User: The target is a quercetin dioxygenase-like cupin family protein from Actinomycetes.

Target sequence: MDTTVITNATADAFAMPNTRAVPVATGADTGDGWEALELTLQPGAASPPHTLSADKVFYLADGVLEVEVDGATHTLGAGDVARIPAGIVHRYRNASDASARLLVLVTGATQVSFLRGMGRLGQAGQPEPGAVAEHAAAHGVRIMTPAG

Starting binder sequence: MKELFEEIVEIFKRAGHKSENVDKANQGFMFILWYYENNLNGAKEAGKKEEFDKKMRERLEKFVKSIKDEELRKKLEEIIRRH

In silico complex, binder last:
């Protein structure tokens, strides 16, 4: 991994609905070992419930964030961490009225490209019925129905 | 729109993941719901909620027409007609 500094002026940011994503480290940077992203979540920003084939860590840098892990809801404040093993159903939601900043660390090399694709699918109009499932599966992701 | 989405979520909860086609439909629907929930506040703030809801309903109708599991498709079409 090469030495580099990333600032707001040099960030390679991309958009997802209600969310700005900044790749901090990609698989290309780490020899496909791990990735990191910073997500800036506006009020109401949320993920669907989903699983990864990779391990994930959430570190909340700023704000307040609801995180559901394995059916249980936790409220994170700045400095709090959630560790989410592969296969565990989880989601996040910014239920507050202020932005939140979330650092996401994952093993492997699939999640930056996964999130870019989710952003593109959101912009492209109506995807084919299997397109979302195929994109998710190609990146080790499965989107779930909410727990009852 | 919220009530419509909630009723469809209940259909998918009951269907489980009984086949590949049902599972693909669930993931596609959850994407539409995700897109709606994340963009709803922006539409309200721009004074465009009615326009946004109309567009999202059209996307949902088009998606449902493309579902390959016939039983699921017909059930979802019926729910949409009631709303």
């Amino acid at each position: 991994m090469d030495t580099t500094v990333i600032t707001n002026a040099t960030a390679d940011a991309f958009a997802m609905p209600n969310t700005r994503a900044v790749p901090v480290a990609t698989g290309a940077d780490t020899g496909d070992g791990w990735e990191a992203l910073e997500l800036t979540l506006q009020p109401g920003a949320a993920s669907p419930p989903h699983t990864l084939s990779a391990d994930k860590v959430f570190y909340l840098a700023d704000g307040v964030l609801e995180v559901e892990v394995d059916g249980a809801t936790h409220t994170l404040g700045a400095g709090d961490v959630a560790r989410i093993p592969a296969g565990i159903v989880h989601r996040y939601r910014n239920a507050s009225d202020a932005s939140a900043r979330l650092l996401v660390l994952v093993t492997g090399a699939t999640q930056v490209s996964f999130l870019r694709g989710m952003g593109r699918l959101g912009q492209a109009g109506q995807p084919e019925p299997g397109a979302v499932a195929e994109h998710a599966a190609a990146h080790g992701v499965r989107i779930m129905t909410p727990a009852g | 729109m919220k009530e419509l989405f909630e009723e469809i979520v209940e259909i998918f909860k009951r269907a489980g993941h009984k086949s590949e086609n049902v599972d693909k439909a669930n993931q596609g629907f959850m994407f539409i719901l995700w897109y709606y929930e994340n963009n709803l506040n922006g539409a309200k703030e721009a004074g465009k909620k009615e326009e946004f809801d109309k567009k999202m309903r059209e996307r949902l109708e088009k998606f449902v027409k493309s579902i390959k599991d016939e039983e699921l498709r017909k059930k979802l079409e019926e729910i949409i007609r009631r709303h």

Advisor: All structures and binding outcomes here are computed predictions, with none measured.

User: Binder V9, in the first helix, rests against target P146. What does V9A do?

Advisor: The candidate ranks about level with the starting sequence, which remains the parent. Alanine still reaches P146, and binder M30 picks up target T145. A small nonpolar side chain appears sufficient beside this proline.

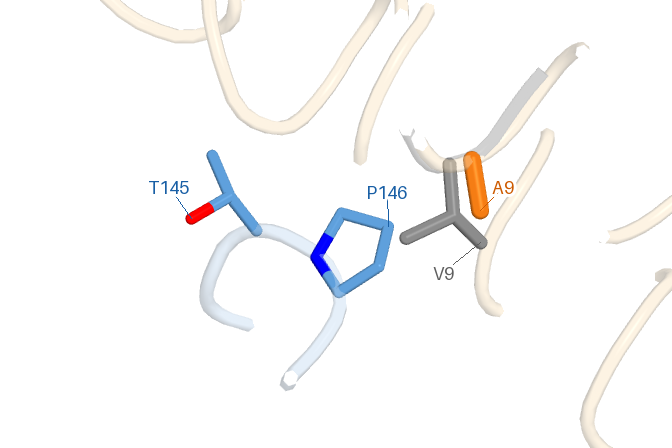
V9A near target T145 and P146, with the old side chain gray, the new one orange and target residues blue. Here and below, any dashes link polar atoms that lie close in one sampled model; the discussion ignores those that don't recur across predictions.

User: In the second helix, binder K24 lies against target G130 and A133. How does K24R fare?

Advisor: Predicted binding is essentially unchanged, so lysine stays. Arginine keeps A133, leaves G130 and forms a salt bridge with target E134, while binder F31 loses target P127. Trading one long, positive side chain for another seems to bring no net benefit.

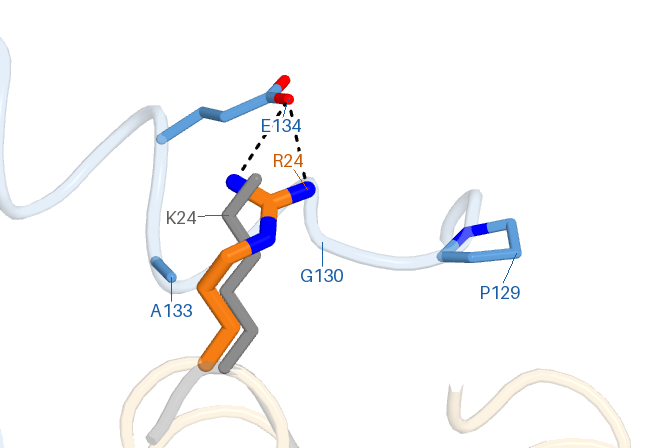
K24R with target P129, G130, A133 and E134.

User: Farther along that helix, binder N38 touches target P17 and N18. Its backbone hydrogen-bonds to N18, and it also bonds to the backbone of target A46. What about N38T?

Advisor: It ranks lower and is dropped. Threonine preserves the contacts with P17 and N18 but loses the bond to A46. Its shorter, branched side chain probably cannot reach the backbone as the asparagine amide does.

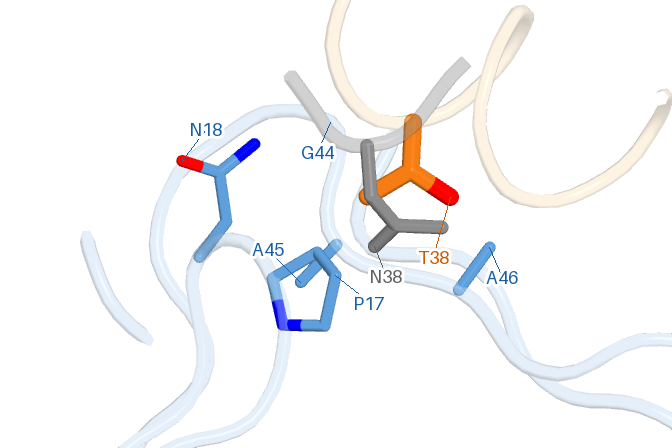
N38T with target P17, N18 and A46.

User: Binder R59, in the third helix, sits against target G125. What happens with R59K?

Advisor: The ranking hardly moves, and arginine is retained. Lysine only grazes target A124, G125 and Q126, which suggests that another positive side chain can serve here without fitting closely against the loop.

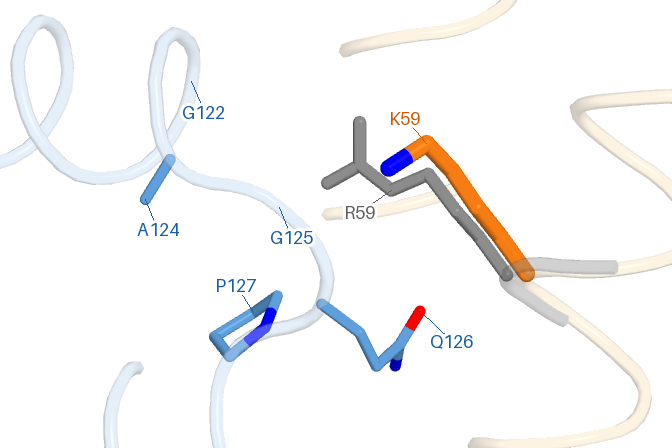
R59K beside target A124, G125 and Q126.

User: Binder D23, in the second helix, forms a salt bridge with target R142. Does D23E change anything?

Advisor: Predicted binding stays about the same, as does the parent sequence. Glutamate maintains the bridge, although binder K13 and N26 lose their contacts with target T145. Either acid seems able to pair with the flexible arginine.

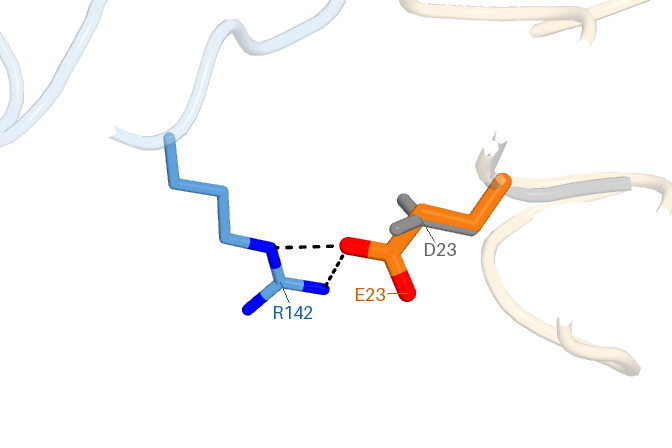
D23E opposite target R142.

User: Back at binder N38, with its links to target P17, N18 and A46, what does N38W do?

Advisor: This candidate ranks far lower and is set aside. No reliable binding arrangement emerges, so its contacts cannot be read. The large ring may not fit between the target loops. Together with N38T, this points to a need for asparagine's particular size and hydrogen bonding.

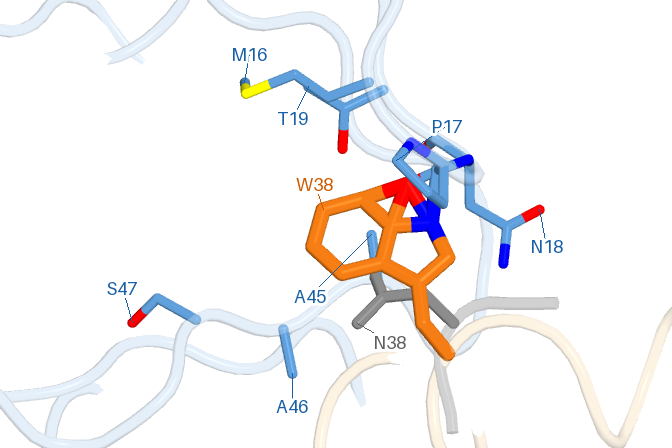
N38W with target P17, N18, A46 and neighbouring residues.

User: Binder F63, in the third helix, only brushes target Q126 and P129. How does F63L compare?

Advisor: Predicted binding is stronger, and this becomes the parent sequence. Leucine has no consistent contact with the target, but neighbouring binder K62 gains a salt bridge to target E128 and rests against P129. Binder M30 also gains target T145, while a few contacts with T145 and P127 disappear. The benefit is probably indirect, with the smaller side chain perhaps letting the helix settle differently against the loop.

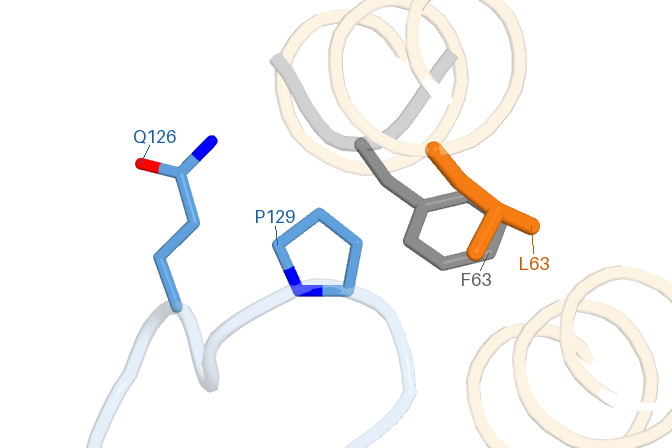
F63L near target Q126 and P129.

User: In this parent, binder R59 touches target G125 and hydrogen-bonds to its backbone. What comes of R59E?

Advisor: The candidate ranks lower, so R59 stays. Glutamate lies against target Q126 without the G125 bond, and binder F31 loses target G122. Since lysine is tolerated, charge is a likely cause: a positive side chain suits backbone carbonyl oxygens, whereas a negative one repels them.

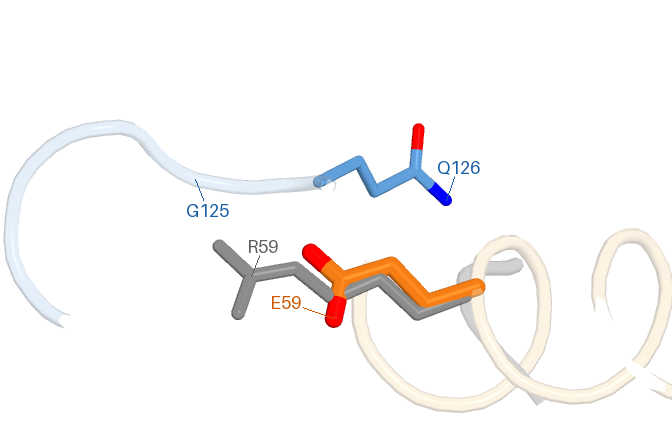
R59E with target G125 and Q126.

User: Binder K13, in the first helix, now makes only glancing contact with the target's tail, T145 to G148. What about K13F?

Advisor: Predicted binding is weaker, and the substitution is discarded. The ring settles on target P146 and A147, and some contacts appear elsewhere, but binder Q27 and M30 both lose target I143, including a hydrogen bond to its backbone. A rigid aromatic group may shift the tail unfavourably, though the contacts do not establish the cause.

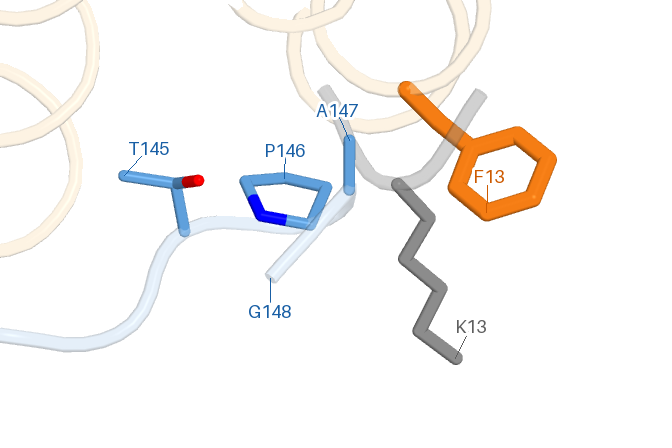
K13F beside target T145, P146, A147 and G148.

User: Binder S66, in the third helix, touches target P129. How does S66I do?

Advisor: It ranks below the parent sequence, which keeps serine. Isoleucine still touches P129, and binder H17 and Q27 gain contact with target R142, so the contacts offer no clear explanation. A bulkier, branched side chain may simply sit poorly here.

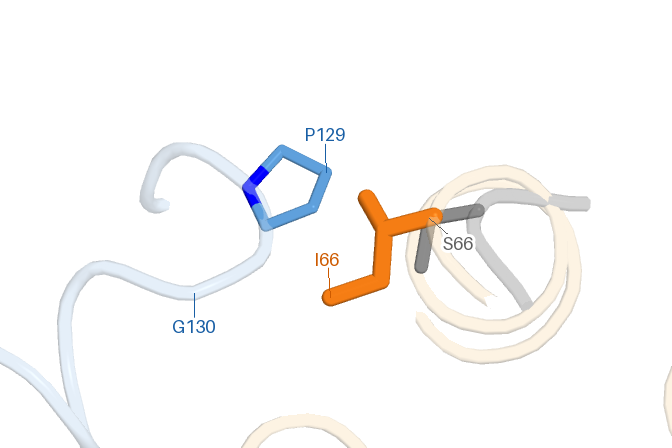
S66I near target P129 and G130.

User: Returning to binder K13 and its light contact with the target's tail, what does K13R do?

Advisor: There is no real change in rank, so lysine remains. Arginine hydrogen-bonds to the backbone of target P146 and touches G148, while binder N26 regains its bond to target T145. Flexible, positive side chains seem to suit this position better than phenylalanine.

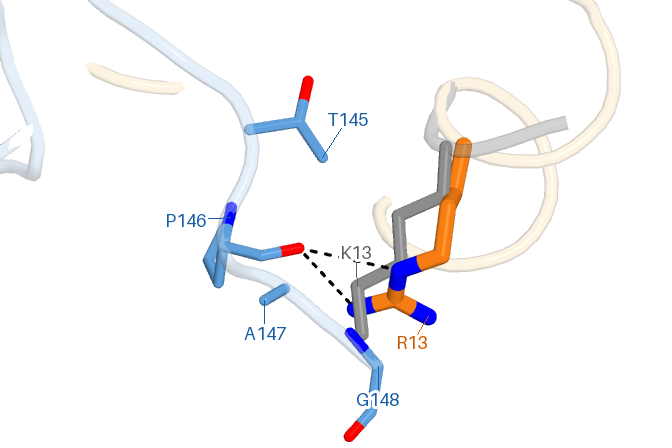
K13R with target T145, P146, A147 and G148.

User: Binder N39, at the far end of the second helix, just skims target P17. What is the effect of N39M?

Advisor: The candidate ranks higher and becomes the parent sequence, carrying F63L with it. Methionine lies against P17, while binder W34 gains contact with target M118 and binder N38 with target N18. A longer, nonpolar side chain probably covers the proline ring better than an amide does.

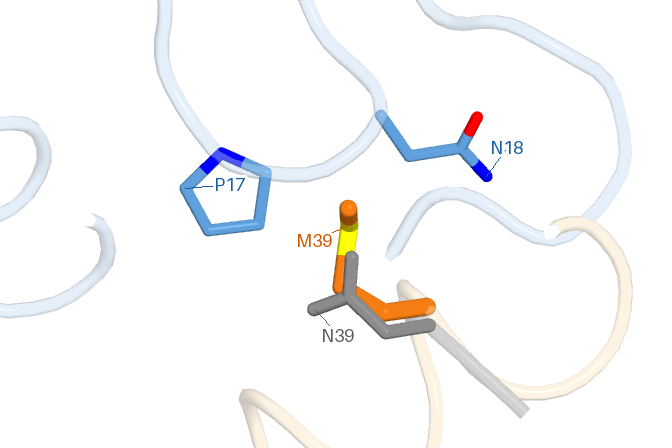
N39M beside target P17 and N18.

User: Binder N26, also in the second helix, is now only loosely in touch with target T145. What about N26S?

Advisor: Predicted binding strengthens, so N26S joins F63L and N39M in the parent sequence. Serine sits against T145, binder F12 and K13 meet target P146, and binder H17 meets target A147. Binder Q27 and M30 give up target I143, and M30 also leaves T145. The smaller residue may let the tail lie closer to the first helix. Because K13F also loses I143, that loss alone evidently does not decide the outcome.

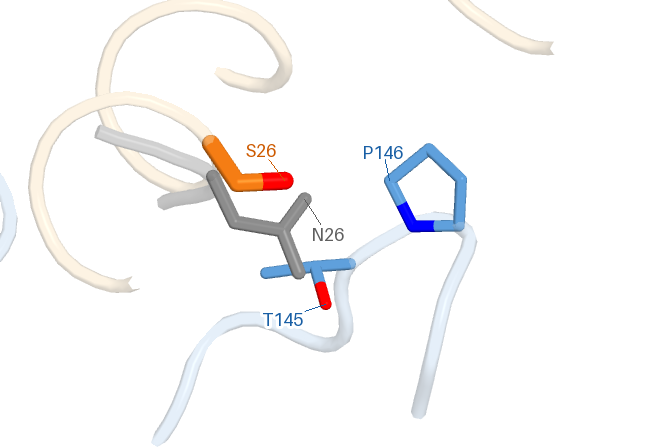
N26S with target T145 and P146.

User: With binder K13 now resting on target P146, how does K13R fare in this parent?

Advisor: Again the two rank about equally, and lysine is kept. Arginine makes the same contact with P146, consistent with these residues being interchangeable here.

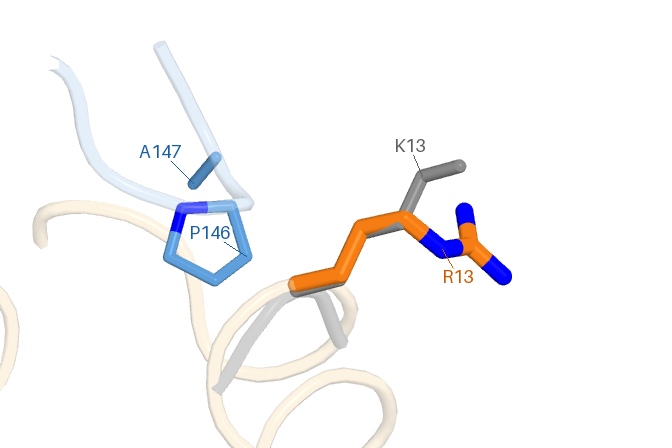
K13R near target P146 and A147.

User: Binder F31, midway along the second helix, nestles against target M118, L121, G122 and V132. What happens with F31L?

Advisor: Predicted binding is much weaker, so phenylalanine stays. Leucine retains only V132. Binder Y35 also loses its hydrogen bond to the target G122 backbone, and binder K24 and Q27 lose target A133 and T145, respectively. Leucine is likely too small to fill this hydrophobic patch between the target's helices, loosening the surrounding interface.

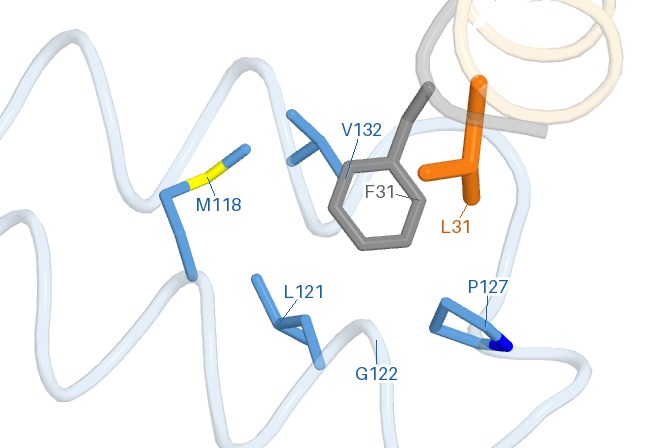
F31L with target M118, L121, G122 and V132.

User: Binder V9 still rests on target P146. What does V9L do?

Advisor: It ranks alongside the parent sequence, which is unchanged. Leucine touches P146 just as valine and alanine do, so size appears to matter little among these nonpolar residues.

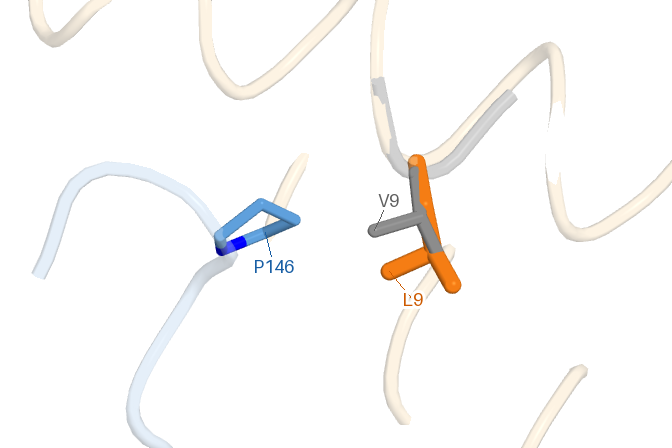
V9L beside target P146.

User: Which design is best overall?

Advisor: The one combining N26S, N39M and F63L ranks far higher than the start, and its interface is predicted with confidence.

Final binder sequence: MKELFEEIVEIFKRAGHKSENVDKASQGFMFILWYYENMLNGAKEAGKKEEFDKKMRERLEKLVKSIKDEELRKKLEEIIRRH

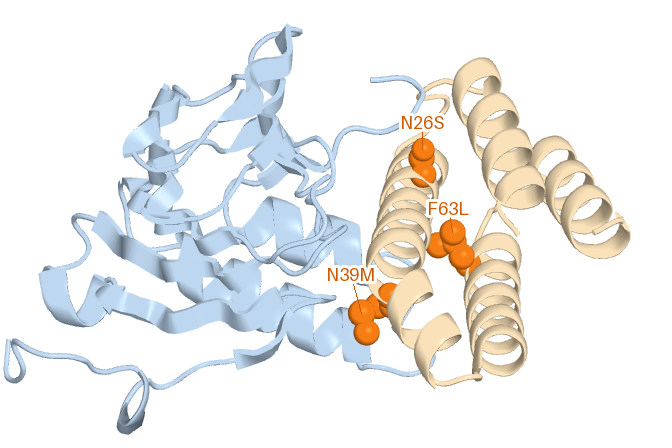
The final complex, with the target pale blue, the binder pale orange and side chains that differ from the start as orange spheres.

User: What does this target want from a binder?

Advisor: The predictions favor an interface built around the binder's second helix. It needs a large aromatic side chain at F31, against target M118, L121, G122 and V132, and the compact amide of N38, bonding to the target A46 backbone. Binder W34 and Y35 lie between these anchors and contact target P17, though neither is tested by substitution. Nonpolar methionine at binder position 39 also suits that proline.

Around this core, the predictions favor a small serine at binder position 26 beside target T145, leucine over phenylalanine at 63, and a positive residue at 59 facing the target's G125 loop. On the binder, either acid serves at 23, lysine or arginine at 13 and 24, and alanine, valine or leucine at 9.

The binder changes to avoid, by these predictions, are above all leucine at 31 and tryptophan at 38, followed by threonine at 38, glutamate at 59, phenylalanine at 13 and isoleucine at 66.